Nanobody mutations against a lipocalin-domain protein

The surface this nanobody covers combines beta strands with neighbouring loops, and offers aromatic and aliphatic side chains mixed with polar ones. It belongs to a lipocalin/cytosolic fatty-acid binding domain-containing protein from Dothideomycetes. Nothing here is measured in an assay: all structures and effects on binding are a model's predictions.

Target: MRVTSTVLALSSVASSLILPRQASVSNSSTPNVAAAQYDGKCFYPVPDTKFDLEAYLGTWYQVAGTPFGPTAGARCVSANYSLNGNGTVRVVNSATVGSRPIDIIGTATPVDSVYGAGGAFVVNFPGASSMSECPGPNYIVQDYAVEWAIVQTQNWNTLYILCRERQPAPASIDAWIDRAVAFGSDASAIQKFNQTGCDGN

Starting nanobody: QVQLQESGGGLVQAGGSLRLSCAASGTNYDFGVMGWYRQAPGKERELVAGITYGGSAYYADSVKSRFTISRDNAKNTVYLQMNSLKPEDTAVYYCAAVLAIIIEIYYWGQGTQVTVSS

Predicted starting complex, target first:
């Protein structure tokens, strides 16, 4: 049983196990671990092999994911990605926490190709610290399309399901959650995020 | 720059009590979650308690009923009241303040030592 620094869920971790996920891939004997890169410290989901950064830029809204806290009151969660002049990505993450809007600005830096052919980044914010010993990426686009993205972190610790629209059809969100579970995310840890009442988006 | 400043650690006899405090400064925004982690020698850092901006608290099983977390949002400060301390509570206690805006963003204190003698 592993407690990660990113999860503030119940103090007990569900240690159920279970049958292998039915595979959208023909056969799997590893129920919660899809293809991963191990770097001697941590396991990293394999990113989408056809990742196109220019297509990925712009605004994304978080519609589901693993909370550390939906109880934290964050709503209207979004990100905007644009290119810096040095090959890194400018990251502006926005939300309403309590009654206050907040923007935080950071940088996504591409990682060594050993972690994949693109779609894997280290995202940093000034003044933030990590106590993780994982040396590799903390932002991994496992799969995406024009309208949606499934983003995972090392060891499958945290999931972000992003959409180009704030309020897609509920059935679409359910389908993206199911897809993330097929890629190894824990279904019991996934919650929907509040995108209502977000003026000006 | 966000800074977290812990206080209140020290040496105490088993069965005793301590109260930890952690004040966040260097920001004009609120954290959705503040909390405490601890790390004993030779062990990984583990969650002790967390509390949301709205006051919803939760605890590791090992400390439930003995520890109480609270926060004062006006002072941007989180507290951990530790009662009925046991030798296995000996650790460095770290304050954390967390934003979850797509990426989970952690700010950490420097840690304060708690030692419970038997």
């Amino acid at each position: 049983m592993r407690v990660t620094s990113t999860v503030l869920a119940l103090s007990s971790v569900a240690s159920s196990l279970i049958l292998p996920r039915q595979a959208s891939v023909s056969n799997s004997s590893t129920p919660n671990v899809a293809a991963a890169q191990y770097d001697g410290k941590c396991f990293y989901p394999v990113p989408d092999t056809k990742f196109d950064l220019e297509a990925y830029l712009g605004t994304w809204y978080q519609v589901a994911g693993t909370p550390f806290g939906p109880t934290a009151g964050a709503r209207c969660v979004s990100a905007n990605y644009s290119l810096n002049g040095n090959g890194t990505v400018r990251v502006v993450n926005s939300a309403t926490v309590g009654s206050r809007p907040i923007d935080i600005i950071g940088t996504a830096t591409p990682v060594d190709s050993v972690y994949g052919a693109g779609g894997a980044f280290v995202v940093n914010f000034p003044g933030a610290s990590s106590m993780s010993e994982c040396p590799g990426p903390n932002y991994i686009v496992q799969d995406y399309a024009v309208e949606w993205a499934i983003v995972q972190t090392q060891n499958w610790n945290t999931l972000y399901i992003l959409c180009r629209e704030r309020q897609p059809a509920p059935a679409s969100i359910d389908a993206w959650i199911d897809r993330a579970v097929a890629f190894g995310s824990d279904a019991s840890a996934i919650q929907k995020f509040n995108q209502t009442g977000c003026d000006g988006n | 720059q966000v800074q977290l400043q812990e206080s209140g650690g020290g040496l105490v006899q088993a069965g005793g009590s301590l109260r930890l405090s952690c004040a966040a400064s260097g920001t004009n925004y609120d954290f959705g979650v503040m909390g405490w982690y601890r790390q004993a020698p030779g062990k990984e850092r583990e969650l002790v308690a967390g509390i949301t901006y709205g006051g919803s608290a939760y605890y590791a099983d090992s400390v439930k009923s003995r520890f109480t977390i609270s926060r004062d949002n006006a002072k941007n400060t989180v507290y951990l009241q530790m009662n009925s301390l046991k030798p296995e509570d000996t650790a460095v206690y770290y304050c954390a303040a967390v934003l979850a805006i797509i990426i989970e963003i952690y700010y950490w204190g420097q840690g304060t030592q708690v030692t419970v003698s038997s």

Numbering runs sequentially along each chain, without an antibody numbering scheme. Mutations are always in the binder, and each variant is compared with the working design, the best one so far.

1. What do D30N in CDR1 and I102V in CDR3 do together? Result: Predicted affinity falls. Binder Asp30 starts out grazing target Val97 and Arg100, while binder Ile102 rests against target Val77, Ser78, Ala79 and Tyr160. The variant removes a charge and a methyl group, but has no reliable pose to show which matters. The starting design stays.

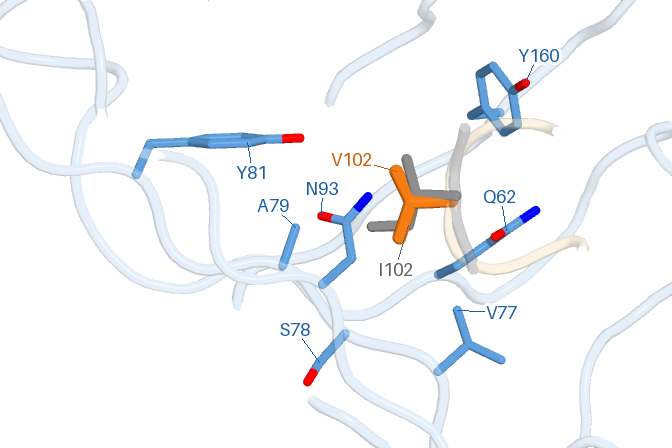
I102V beside target Val77, Ser78, Ala79 and Tyr160, with the old side chain gray, the new one orange and target residues blue. The close-ups each come from a single predicted structure, whose polar contacts are dashed; the text follows the consensus of the predictions, so the two can differ.

2. How do I103V and Y107V, both in CDR3, fare? Result: They are predicted to destabilize the complex and are dropped. Binder Ile103 lies against target Val123, Phe125, Tyr139 and Tyr160, and binder Tyr107 covers target loop residues Gly127 and Ala128. Two smaller side chains may bury less surface, though the variant's placement is too uncertain to tell.

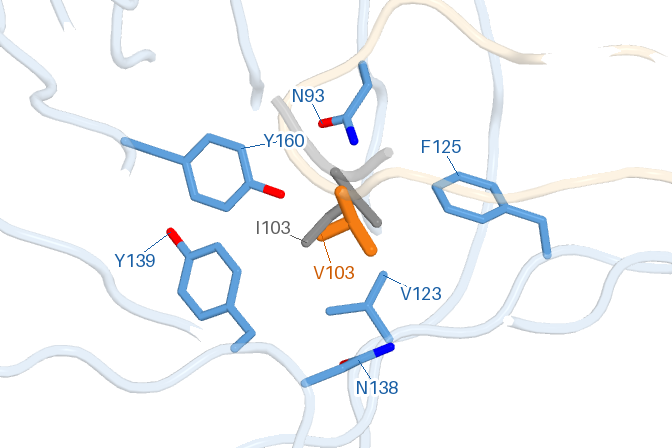
I103V with target Val123, Phe125, Tyr139 and Tyr160.

3. What follows from G32V in CDR1 with I102F? Result: The pair is predicted to be damaging and is not kept. Binder Gly32 only brushes target Ala72 and Val97. Valine restricts the backbone more than glycine, and phenylalanine may crowd the strands around binder position 102. Without a dependable pose, both explanations are guesses.

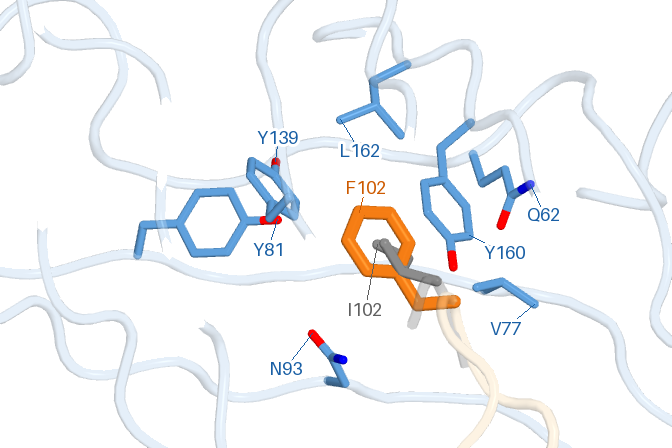
I102F among target Gln62, Val77, Tyr139, Tyr160 and Leu162.

4. What happens with I102T and Y106R in CDR3? Result: Predicted affinity falls sharply, and the variant is discarded. Threonine puts a hydroxyl where isoleucine makes nonpolar contact. Arginine brings a charge in place of binder Tyr106, which touches target Thr6 and shares a backbone hydrogen bond with target Ser129. Either could be costly, and no trustworthy pose emerges.

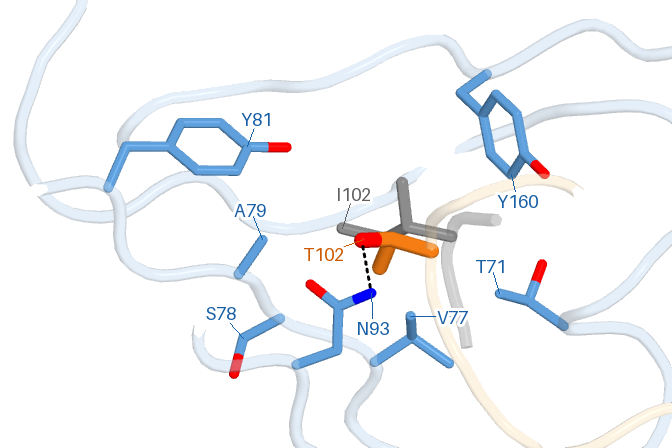
I102T near target Val77, Ser78, Ala79 and Tyr160.

5. What is the effect of T52V in CDR2 with E104W in CDR3? Result: The pair is predicted to stabilize the complex and enters the working design. Binder Val52 touches target Thr71, as threonine did. Binder Trp104 keeps glutamate's contacts with target Phe68 and Thr158 and adds Thr66 and Pro67; a broad ring plausibly suits this proline and phenylalanine better than a carboxylate. The pose also shifts, bringing binder Tyr53 onto target Val97 and binder Tyr58 onto target Pro70, so neither mutation can take sole credit.

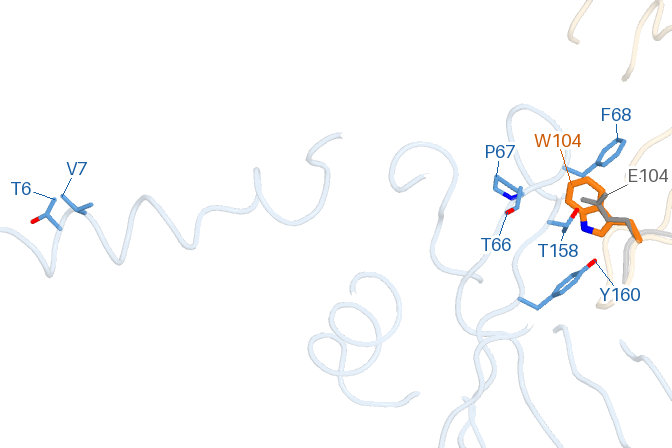
E104W with target Thr66, Pro67, Phe68 and Thr158.

6. What does L99F in CDR3 do alone? Result: Predicted affinity rises, and the mutation is carried forward. Like leucine, binder Phe99 lies on the target's Ile102 and Ile104, two nonpolar strand residues that its larger ring may cover more fully. Binder Tyr29 also gains contact with target Asp103, including a hydrogen bond to its backbone. The binder gives up contacts from Val52 to target Thr71 and from Ile101 to target Ala95.

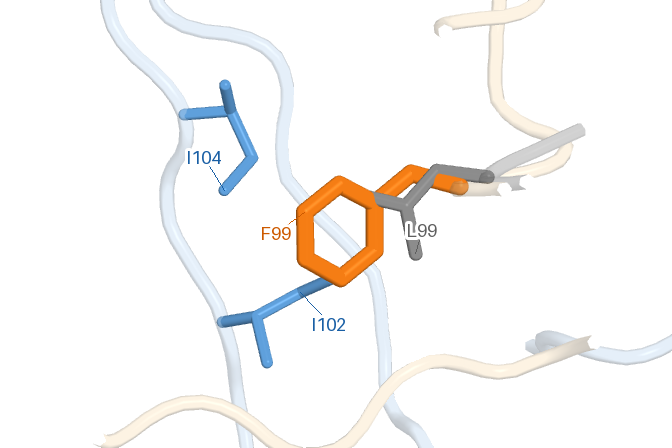
L99F beside the target's Ile102 and Ile104.

7. How does the complex respond to I102V with W104E? Result: The pair is predicted to be severely damaging and is set aside. Binder Glu104 retains target Pro67 and Phe68 and a backbone hydrogen bond to target Tyr160, but loses tryptophan's packing against Thr66, Thr158 and Tyr160. Binder Val102 leaves target Val77, Ser78 and Leu162, while reaching Gln62 and Asn93. Reduced nonpolar coverage probably outweighs the new hydrogen bonding, with each mutation's share unknown.

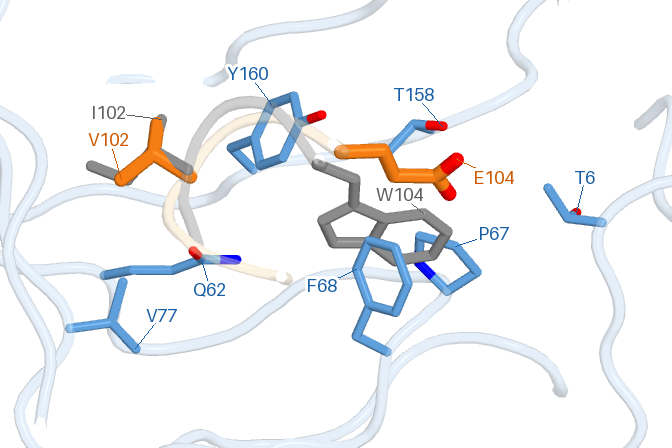
I102V and W104E with target Gln62, Pro67, Phe68, Val77, Thr158 and Tyr160.

8. What comes of G32N in CDR1 combined with I103V? Result: The combination is predicted to be advantageous, and both mutations join the working design. Binder Asn32 skims more of the target than glycine did, adding Ala72, Ala74 and Ile102, but only lightly. Binder Val103 holds target Val123 and Phe125 while losing Tyr139 and Tyr160. These contacts do not explain the gain. I103V also appears in variant 2, so its partner mutation or the surrounding design evidently matters.

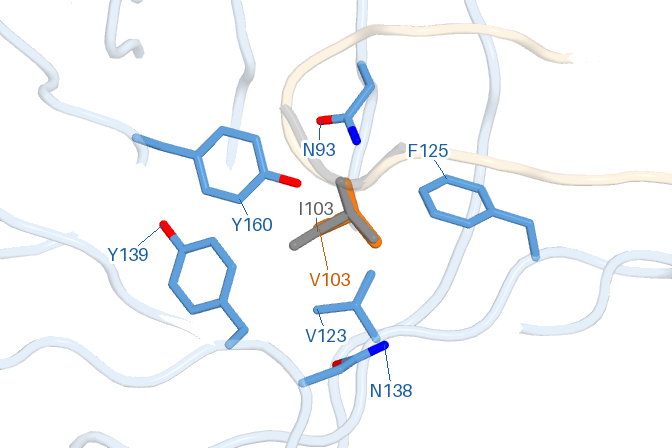
I103V shown against target Val123, Phe125, Tyr139 and Tyr160.

9. How does N28I in CDR1 fare? Result: It is predicted to destabilize the complex and is dropped. Binder Asn28 has only a glancing contact with target Arg100, and isoleucine finds no stable partner. Next door, binder Tyr29 loses the target's Ile102 and Asp103, hydrogen bond included, although binder Asn32 and Ile105 each gain some packing. Asparagine may help shape CDR1 so that the tyrosine can reach its strand.

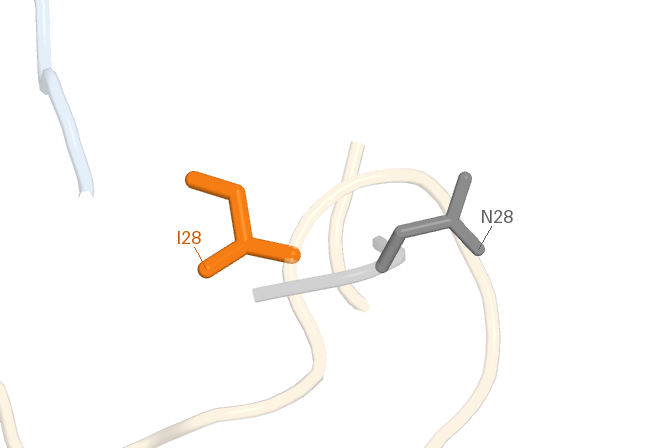
N28I, with the old binder laid onto the new pose and no target residue near enough to draw.

10. What do V103D and Y107L in CDR3 bring? Result: Predicted affinity falls steeply, so the working design stands. Aspartate would put a charge against target Val123 and Phe125, where shedding water is likely to be expensive. Leucine removes the binder's ring over target Gly127 and Ala128. The variant cannot be placed with confidence, and the two effects remain entangled.

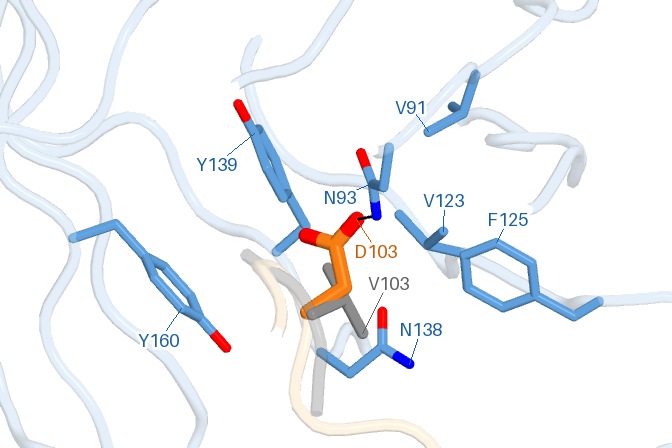
V103D near target Val123, Phe125, Asn138 and Tyr139.

11. What does I102V do by itself? Result: It is predicted to be tolerated, with essentially no change, and is not adopted. Binder Val102 keeps target Gln62 and Tyr160 but gives up Val77, Ser78, Ala79 and Leu162. A new backbone hydrogen bond to target Asn93 may offset the lost packing. This casts suspicion on the partner mutations in variants 1 and 7, although those start from different designs.

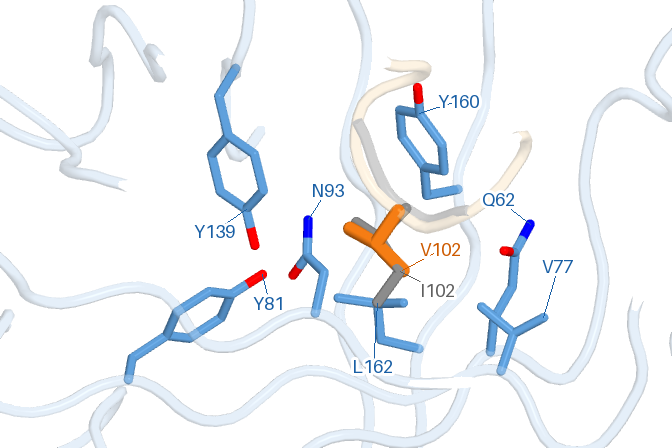
I102V among target Gln62, Val77, Asn93, Tyr160 and Leu162.

12. And what if I102V comes with Y58N in CDR2? Result: The pair is predicted to destabilize the complex strongly and is discarded. Binder Tyr58 lies over target Gly69 and Pro70, whereas asparagine makes no lasting contact. Binder Val102 again touches target Tyr160 and bonds to Asn93. Since I102V alone is neutral in this design, the loss points to Y58N, at least in this pairing. A flat ring probably suits the exposed glycine and proline.

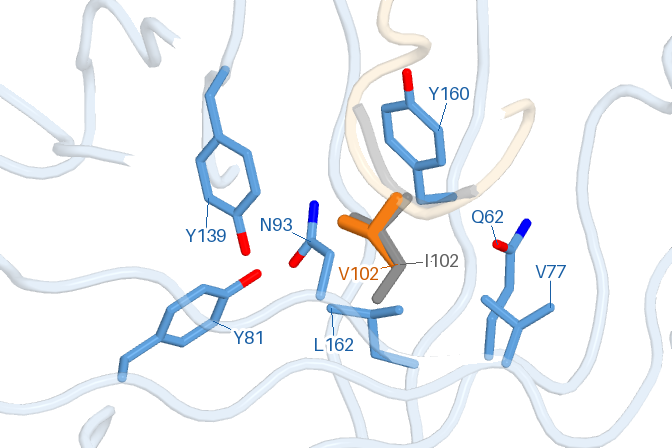
I102V with target Gln62, Asn93, Tyr160 and Leu162.

13. What is the effect of Y106L in CDR3? Result: Predicted affinity falls a long way, and tyrosine stays. Binder Leu106 preserves the backbone hydrogen bond to target Ser129 and the contact with target Met131, but no longer reaches Phe68. The binder's Tyr37, Tyr58 and Ile102 also lose contacts, while its Trp104 picks up target Met131. Tyrosine seems to bridge two target loops in a way that the shorter leucine cannot.

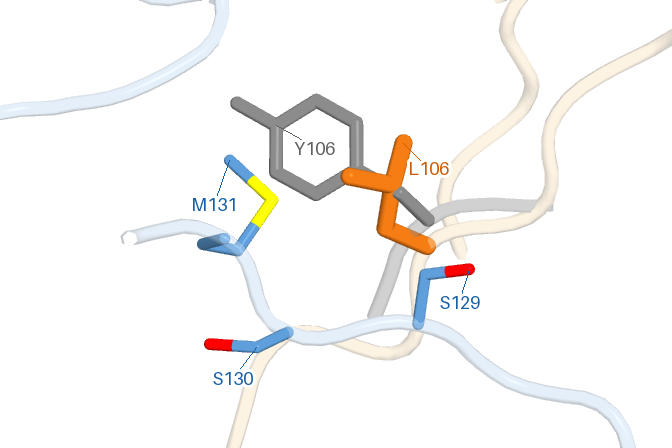
Y106L beside target Ser129, Ser130 and Met131, with the old binder laid onto the new pose.

14. How do D30Y and I102N fare together? Result: They are predicted to be highly damaging and are not kept. In the working design, binder Asp30 touches target Val97 and forms a salt bridge with target Arg100, which tyrosine cannot make. Asparagine at binder position 102 would set a polar amide by target Val77, Ala79 and Leu162. Both are plausible costs, but no reliable pose is available to check them.

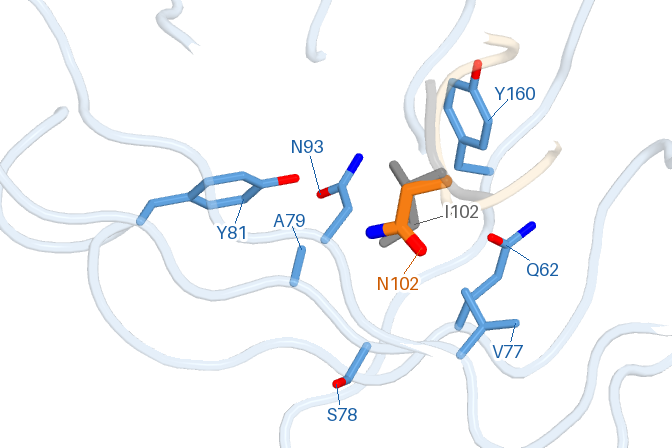
I102N near target Gln62, Val77, Ala79 and Tyr160.

15. What does A100L in CDR3 change? Result: Predicted affinity holds about level, and alanine is retained. Both side chains touch target Phe68. The binder's Ile101, Ile102 and Ile105 gain target Phe125, Tyr139 and Ala128 respectively, while its Tyr58 loses target Gly69. There appears to be room for leucine, but the added contacts bring no clear benefit.

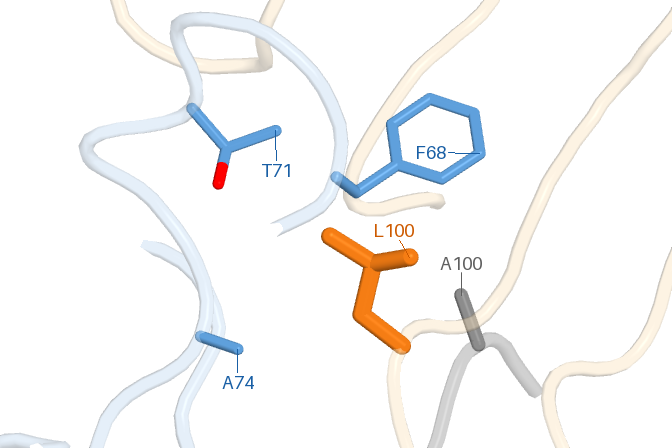
A100L with target Phe68, Thr71 and Ala74.

16. What follows from Y58N with V103A? Result: A large fall in affinity is predicted, and the variant is dropped. Binder Asn58 again fails to hold target Gly69 and Pro70, and binder Ala103 keeps target Phe125 but loses Val123. The binder's Val98, Ile102 and Trp104 shed contacts too. The outcome agrees with variant 12 on the value of Tyr58, though the smaller alanine may contribute.

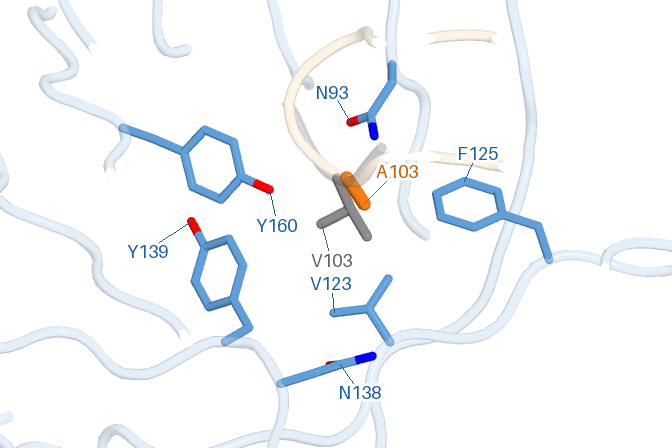
V103A beside target Val123, Phe125 and Tyr139.

17. What happens when V103A is paired with W104E? Result: The pair is predicted to destabilize the complex, and the working design stays. Binder Ala103 loses target Val123 but makes a backbone hydrogen bond to target Tyr160. Binder Glu104 abandons target Thr66, Pro67, Phe68 and Tyr160, instead touching Ile18 and hydrogen bonding to Thr158. New contacts from binder Ile101 to target Asn93, Ser94 and Ala95 may soften the loss of nonpolar packing.

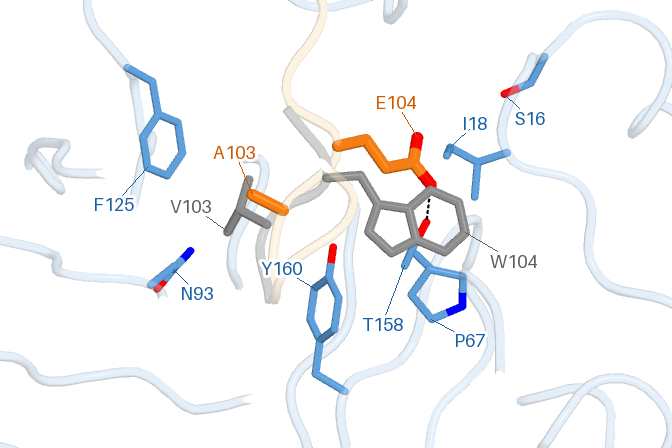
W104E and V103A with target Ile18, Pro67, Phe125, Thr158 and Tyr160.

The best design overall is variant 8, carrying G32N, T52V, L99F, I103V and E104W. Its predicted affinity is far above that of the start, and its interface is modelled with confidence.

Final nanobody: QVQLQESGGGLVQAGGSLRLSCAASGTNYDFNVMGWYRQAPGKERELVAGIVYGGSAYYADSVKSRFTISRDNAKNTVYLQMNSLKPEDTAVYYCAAVFAIIVWIYYWGQGTQVTVSS

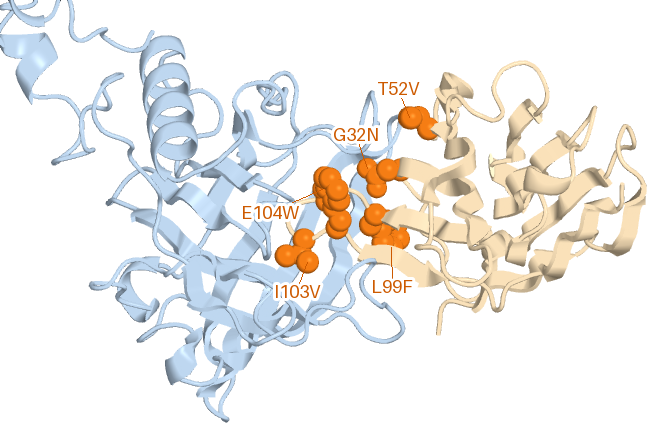
The whole final complex, with the target pale blue, the binder pale orange and side chains that differ from the start as orange spheres.

For this target, the predictions favor a hydrophobic CDR3 with well-placed aromatic rings. Single mutations give the clearest support: binder Phe99 on the target's Ile102 and Ile104, and binder Tyr106 between target Phe68 and Met131. Paired mutations also favor binder Trp104 against target Thr66 to Phe68, and binder Tyr58 over target Gly69 and Pro70.

Between the rings, modest aliphatic side chains appear to fit: alanine or leucine at binder position 100, isoleucine or valine at 102, and valine at 103 facing target Val123 and Phe125. In CDR1, the preferred model keeps Asn28 beside a well-seated Tyr29, and pairs Asp30 with target Arg100.

The predictions argue against isoleucine at binder position 28 and leucine at 106. With less certainty, since these changes only occur in pairs, they also discourage polar or bulky residues at 102, alanine or aspartate at 103, glutamate at 104, and giving up Asp30, Tyr58 or Tyr107.